# Nanobody variants against a Bacillales Uri superfamily endonuclease

This site on a Uri superfamily endonuclease from Bacillales posed a mixed chemical problem. Hydrophobic side chains lay beside exposed backbone groups and charged residues, so a binder had to cover the greasy parts without burying polar atoms unpaired. All structures and outcomes here were predicted computationally rather than measured.

Target sequence: MFNNQHTVYAIFFTLHSHTTVQVGKLGTIVFPSGNYIYVGSAKRNIQSRIQRHLQVEKRKHWHIDYIRPYSEITHVQTYSSELSECERVQQLFEQYRGQWVAKKFGSSDCRCFSHLIYYKQ

Starting nanobody (VHH): EVQLVESGGGVVQPGGSLRLSCAASGFTFSIYAMSWVRQAPGKGPEWVSWILLDGDDTFYADSVKGRFTISRDNSKNTLYLQMNSLRPEDTALYYCATDIVVGLDFDSSSQGTLVTVSS

The two are predicted to dock like this:
């Protein structure tokens, strides 16, 4: 159960092999195996938004939906609105010593480089 | 300001070799996955290879596997592509990019470096 007062979420998942995915208008991407964090926000109903992201069978709307069939979700963390979505991305990137692999992933409406963080361990 | 400058292209006969370089500035090169992309005349962009930040994790398109080697030197902010056993179908303008996404929205601020393979 997630805190309904929270507005930002981070979905942690793993790809167990290098994975080729057609990601909507972004094109075809070969994602490296390893660990990922996808950061998003929901002004209302964060529980429902997260539950939708966890489903494998669904109509694709977000970039992460295209990866979901190949991924193993490890956990989900939620946050208050203290930091914006982009600020939370930067914090998590530094915390996990991440690297950027997918420009504009999940960030079509903001100035962040990407909302997808990759890290090996 | 992000800057990527490719060099090392030229005209070579089939079976020849070239080494491409990509000099990067304006960003922290060592924390970005890097890729090579090529665009043949009259065709859309084709992803060639990517390399992760430590230099040991690489991946190649089937069309170049075994012939091309991507590498990077983070101390020099430089990405390389060693191209061996070149074929006429490798003729293209070659670009480097700061990520592994090279779909229909490929947006390069660089000029690229032209490789022409012909007898």
């Amino acid at each position: 159960m997630f805190n309904n007062q929270h507005t930002v979420y981070a979905i942690f998942f793993t790809l167990h092999s290098h994975t080729t995915v057609q990601v909507g208008k972004l094109g075809t991407i070969v994602f490296p195996s390893g660990n990922y964090i996808y950061v998003g926000s929901a002004k209302r109903n964060i529980q429902s938004r997260i539950q939708r992201h966890l489903q494998v069978e669904k109509r694709k709307h977000w970039h992460i939906d295209y990866i979901r069939p190949y991924s193993e979700i490890t956990h989900v963390q939620t946050y208050s609105s203290e930091l914006s979505e982009c600020e939370r991305v930067q914090q998590l990137f530094e915390q996990y010593r991440g690297q950027w692999v997918a420009k504009k992933f999940g960030s079509s409406d903001c100035r962040c480089f990407s909302h997808l963080i990759y890290y090996k361990q | 300001e992000v800057q990527l400058v490719e060099s090392g292209g030229g005209v070579v006969q089939p079976g020849g070799s070239l080494r491409l370089s990509c000099a990067a500035s304006g960003f922290t090169f060592s924390i970005y996955a890097m890729s090579w992309v090529r665009q043949a005349p009259g065709k859309g962009p084709e992803w060639v290879s990517w390399i992760l930040l430590d230099g040991d994790d690489t991946f190649y398109a089937d069309s170049v596997k075994g012939r091309f080697t991507i590498s990077r030197d983070n101390s020099k902010n430089t990405l390389y592509l060693q191209m061996n056993s070149l074929r006429p179908e490798d003729t293209a303008l070659y670009y480097c990019a700061t990520d592994i996404v090279v779909g229909l929205d490929f947006d390069s601020s660089s000029q690229g470096t032209l490789v022409t393979v012909s007898s």

Numbering is sequential along each chain, not by an antibody scheme. Each round tested one nanobody mutation on the best design so far.

1. W50N was likely a major setback for predicted binding. At the start of CDR2, the tryptophan had rested against target H18, V30 and P32 and hydrogen-bonded to the V30 backbone. Asparagine gave no reliable complex, probably because it was too short to replace the indole.

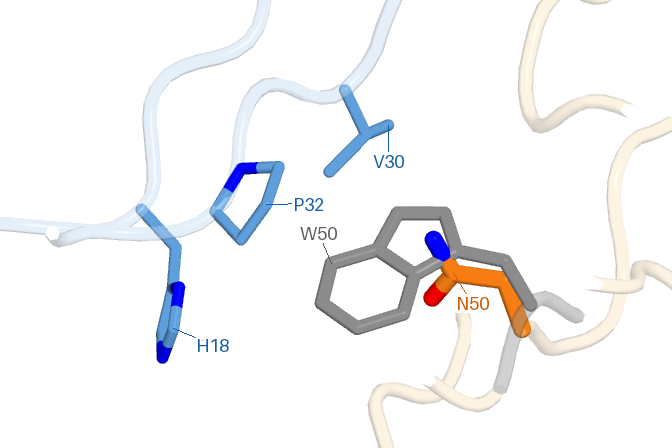
W50N beside target H18, V30 and P32, with the old side chain gray, the new one orange and target residues blue. In every panel, a dashed line is a polar contact in that particular model; the text follows the consensus of the predictions, so the two can differ.

2. Consider L104I, which tended to leave predicted binding alone. This CDR3 leucine had no consistent target contact, and isoleucine only grazed target L26. Swapping isomers at the periphery apparently mattered little, and leucine stayed.

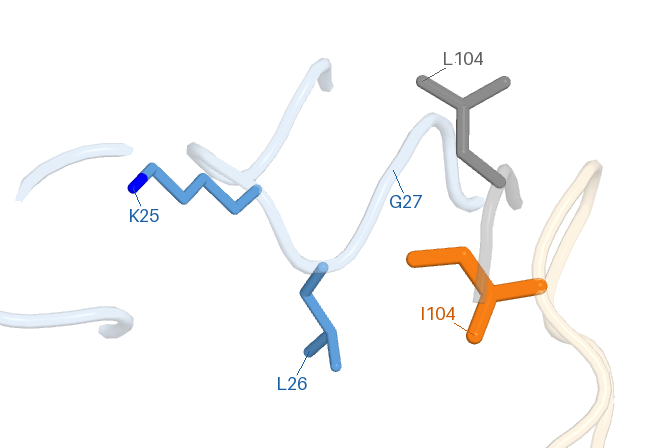
L104I near target K25, L26 and G27, with the old binder superposed on the new pose.

3. For D99R, the affinity prediction was a steep decline. The CDR3 aspartate had lain against target K103 and hydrogen-bonded to its backbone. The arginine variant could not be placed reliably, plausibly because a long cation suited that lysine's neighborhood poorly.

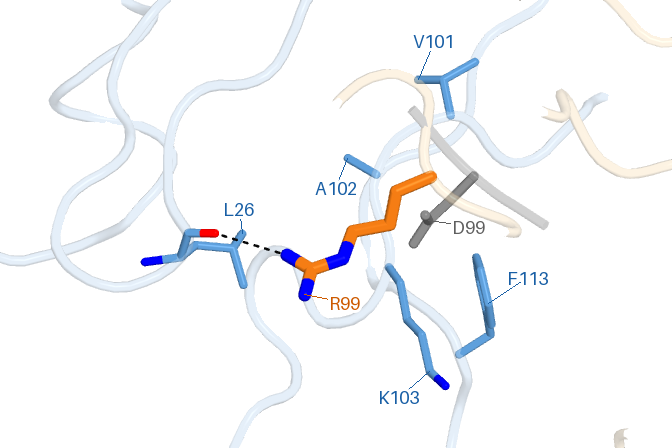
D99R among target L26, V101, A102, K103 and F113.

4. Here's the takeaway for D99E: predicted binding deteriorated. Glutamate kept the charge but yielded no convincing complex. Its extra methylene may have put the carboxylate where it could no longer pair well with the target K103 backbone.

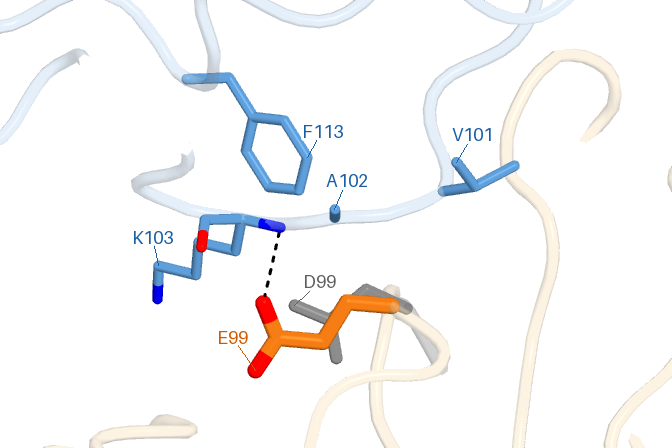
D99E beside target V101, A102, K103 and F113.

5. The F59L mutation sharply reduced predicted affinity. Just past the CDR2 hairpin, phenylalanine had covered target H18 and V30. Leucine left the binding mode uncertain, suggesting that hydrophobicity alone could not replace the flat ring.

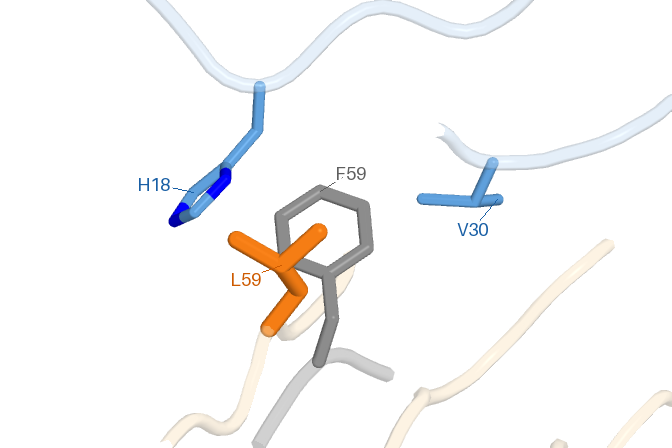
F59L next to target H18 and V30.

6. Applied to the best design so far, L52F strongly disfavored modelled binding. This CDR2 leucine had nestled against target P32 and Y118. No dependable complex emerged with phenylalanine, whose larger, rigid ring may not have fitted there.

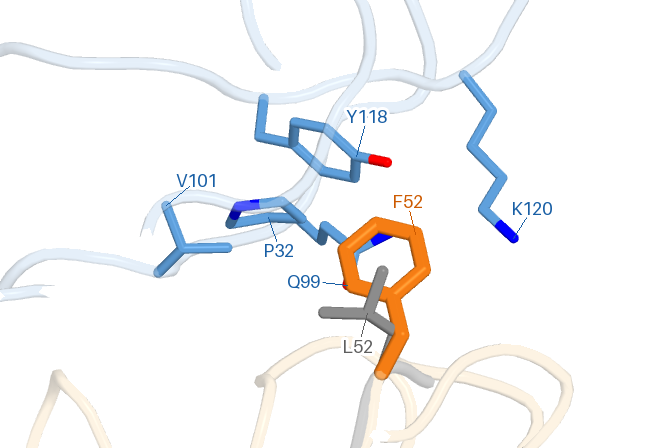
L52F near target P32, Q99 and Y118, with the variant superposed on the earlier pose.

7. D105K was likely a large setback for predicted binding. The CDR3 aspartate had only brushed target K25, yet the lysine variant had no trustworthy placement. Charge repulsion or an altered loop shape was possible, but so faint a contact did not explain the size of the loss.

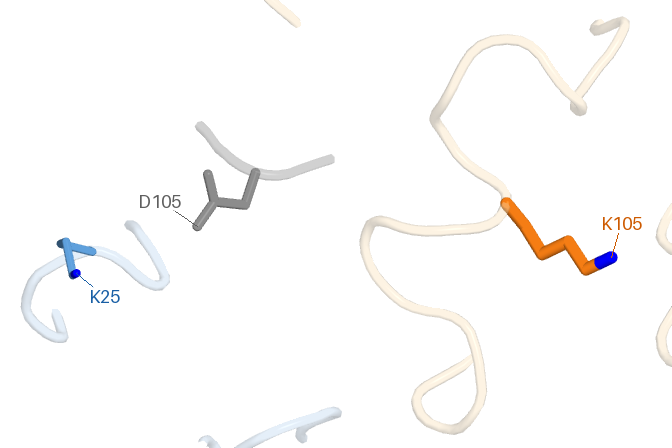
D105K near target K25, with the variant superposed on the earlier pose.

8. Consider F59N, which tended to worsen predicted binding. No reliable complex was found, and a small polar amide presumably could not cover target H18 and V30 as the ring had. The contacts did not explain why it cost less than leucine.

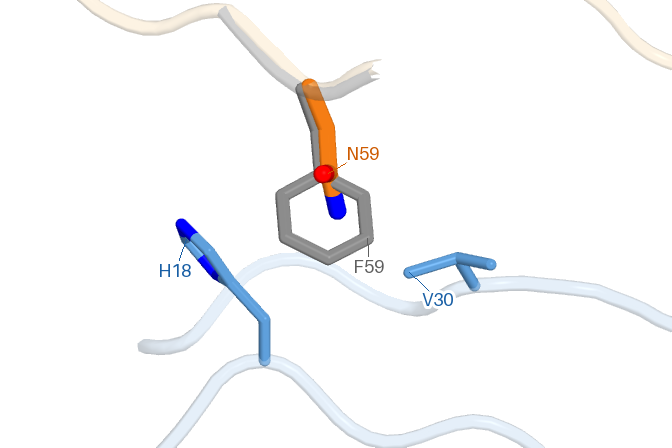
F59N by target H18 and V30, with the variant superposed on the earlier pose.

9. For I100Y, the affinity prediction was a severe decline. This CDR3 isoleucine had contacted target I29 and V101 while forming a main-chain hydrogen bond with the latter. Tyrosine left the complex unresolved, perhaps because its bulk held the two backbones apart.

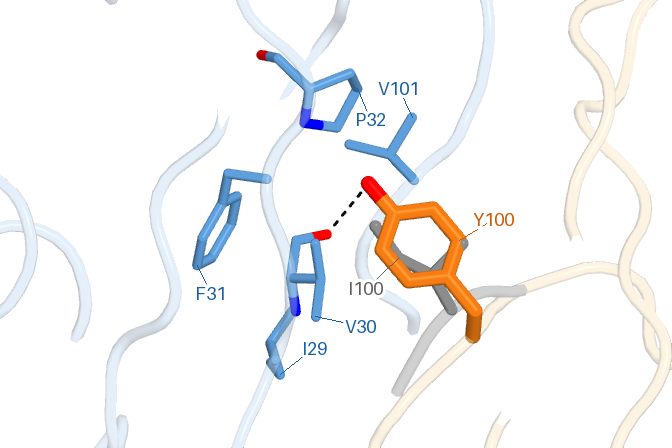
I100Y among target I29, V30, F31, P32 and V101.

10. Here's the takeaway for D57E: predicted binding deteriorated badly. The CDR2 aspartate had formed a salt bridge with target K120. Glutamate gave no credible complex despite its identical charge, so the carboxylate's position probably mattered.

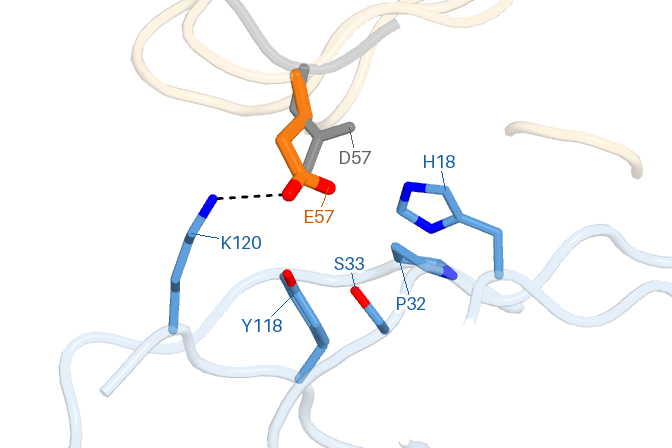
D57E near target H18, P32, Y118 and K120.

11. The L53Y mutation greatly reduced predicted affinity. In CDR2, leucine had leaned on target Q99 and hydrogen-bonded to it through its own backbone. The tyrosine variant could not be positioned with confidence, possibly because the ring crowded that close approach.

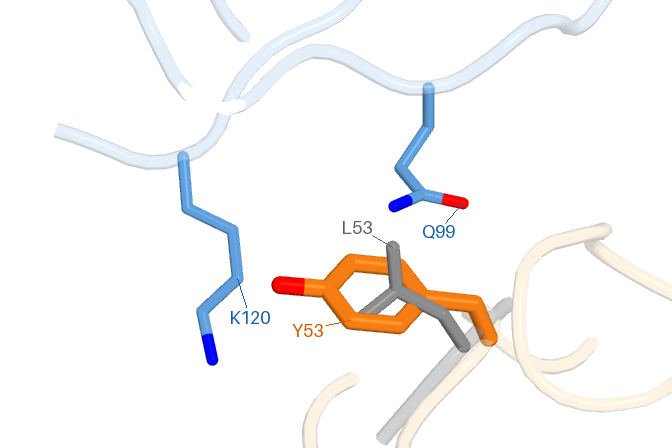
L53Y beside target Q99 and K120.

12. Applied to the best design so far, D99Q was predicted to be binding-neutral. Glutamine preserved both the contact with target K103 and the hydrogen bond to its backbone, so negative charge seemed dispensable. Since glutamate had fared worse at the same length, the extra reach was apparently tolerable with a neutral amide. The starting design remained the best so far.

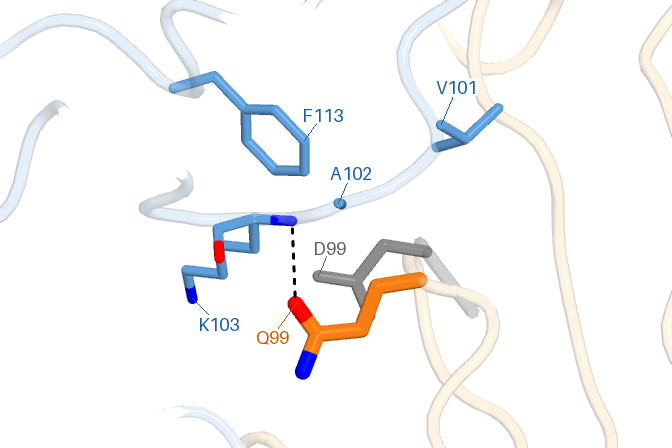
D99Q beside target V101, A102, K103 and F113.

13. I31R was likely an improvement in predicted binding. In CDR1, arginine retained isoleucine's contact with target F93 and its main-chain hydrogen bond with target W100. It added a salt bridge to target E94 and a hydrogen bond to the target G98 backbone. Its aliphatic stem presumably stood in for isoleucine while the charged tip reached polar partners. The mutation was carried forward.

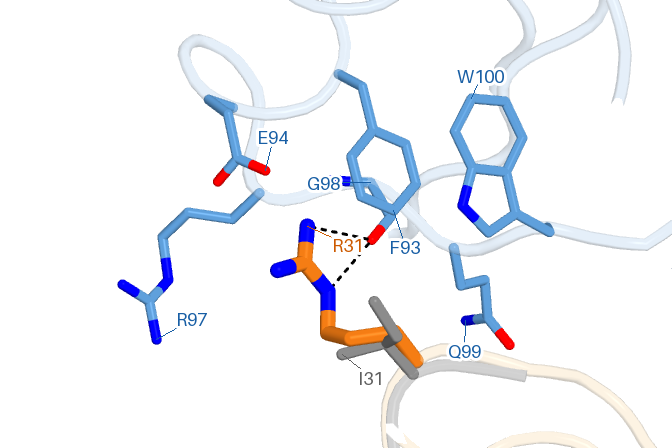
I31R among target F93, E94, G98 and W100.

14. Consider W50F, which tended to worsen predicted binding drastically. In the R31 design, tryptophan had touched target V30 and P32 and hydrogen-bonded to the V30 backbone. Phenylalanine, smaller and lacking a ring NH, produced no dependable complex. Together with W50N, this suggested a need for both a broad ring and a well-placed donor.

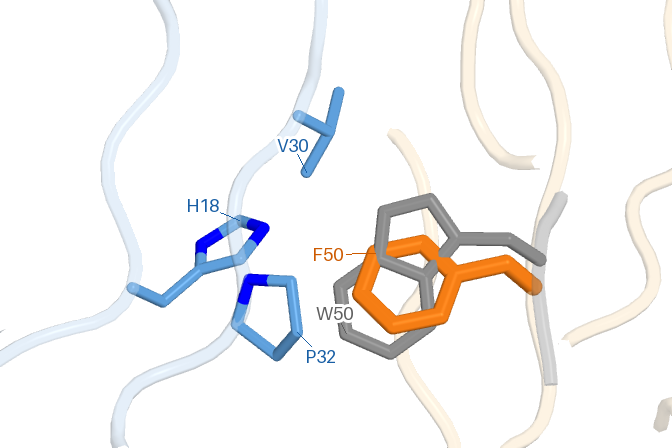
W50F beside target H18, V30 and P32.

15. For L53N, the affinity prediction was an improvement over the best design so far. Asparagine kept leucine's contact and backbone hydrogen bond with target Q99 and added a side-chain hydrogen bond to it. Binder L52 also came to rest against that glutamine. A compact amide probably complemented this polar partner better, and N53 was carried forward with R31.

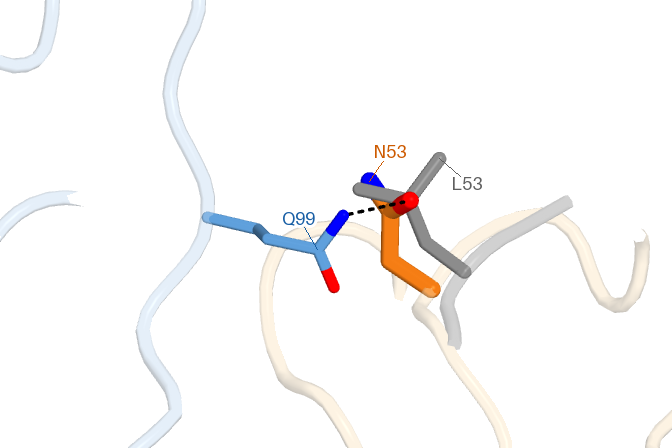
L53N next to target Q99.

16. Here's the takeaway for V101M: predicted binding deteriorated sharply. The binder's CDR3 valine had sat against target I29 and A102. Methionine gave no reliable binding mode, suggesting that this spot suited a short, branched side chain better than a long, flexible one.

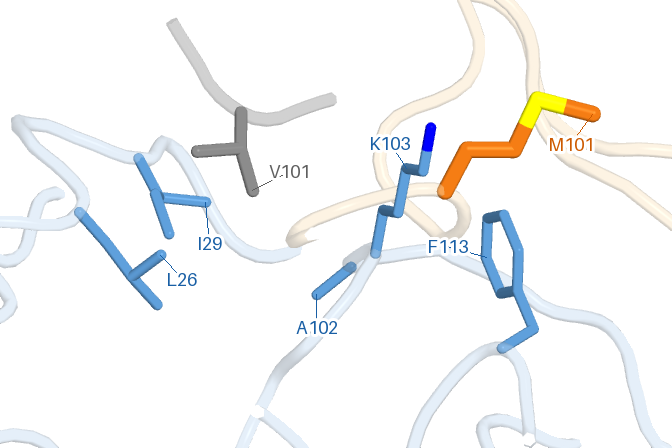
Binder V101M near target L26, I29 and A102, with the variant superposed on the earlier pose.

17. The F59E mutation reduced predicted affinity. Glutamate only skimmed target H18 and V30, which the ring had covered. Binder W47 and W50 picked up contact with target V30, evidently without compensating. As with leucine and asparagine, losing the aromatic face was the likely cost.

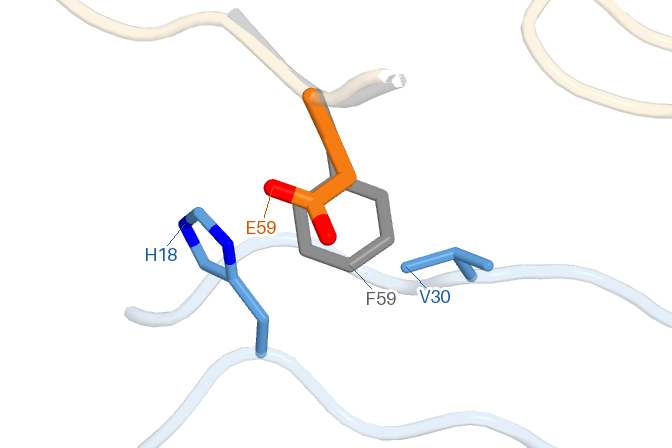
F59E next to target H18 and V30.

18. Applied to the best design so far, A33W heavily disfavored modelled binding. The CDR1 alanine had tucked against target V101 while its backbone paired with that of target W100. Tryptophan yielded no convincing complex, most likely because such a close approach left no room for an indole.

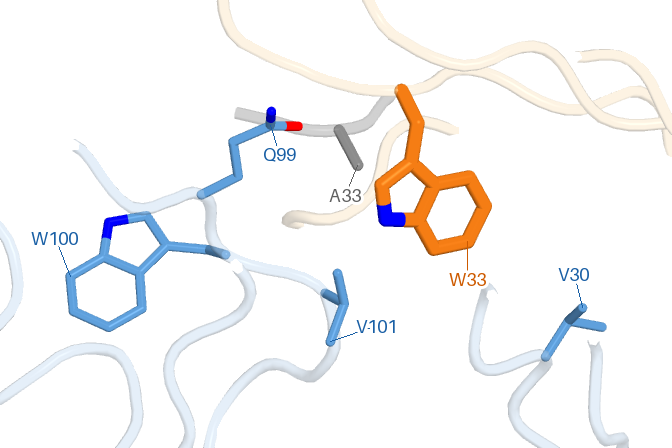
A33W among target V30, Q99, W100 and V101.

The best design overall carried I31R and L53N. It ranked far above the start in predicted binding, with moderate confidence in its modelled interface.

Final sequence: EVQLVESGGGVVQPGGSLRLSCAASGFTFSRYAMSWVRQAPGKGPEWVSWILNDGDDTFYADSVKGRFTISRDNSKNTLYLQMNSLRPEDTALYYCATDIVVGLDFDSSSQGTLVTVSS

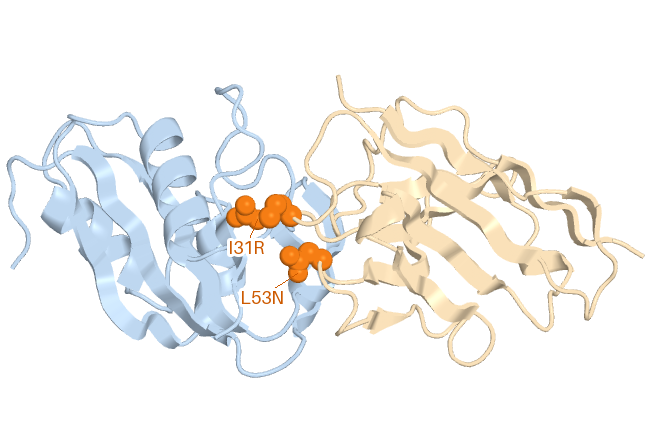
The whole final complex, with the target pale blue, the binder pale orange and side chains that differ from the start as orange spheres.

The predictions favored a closely fitted hydrophobic center. Binder W50 and F59 laid aromatic rings over the target's H18, V30 and P32 patch, and binder L52 met target P32 and Y118. In CDR3, branched I100 and V101 engaged target I29. Binder Y32 contacted target W100 and F113 but was never varied, while small binder A33 and I100 paired their backbones with target W100 and V101, respectively.

Around that center, the predictions favored matched polar groups: arginine at binder position 31 for target E94 and G98, asparagine at 53 for target Q99, and aspartate or glutamine at 99 for the target K103 backbone. Aspartate was also preferred to glutamate at binder 57, although in the final model it hydrogen-bonded to target H18 while binder D56 bridged to target K120.

On the binder, the predictions argued against bulkier residues at 33, 52, 53, 100 and 101, against replacing the rings at 50 and 59, and against arginine or glutamate at 99 and lysine at 105.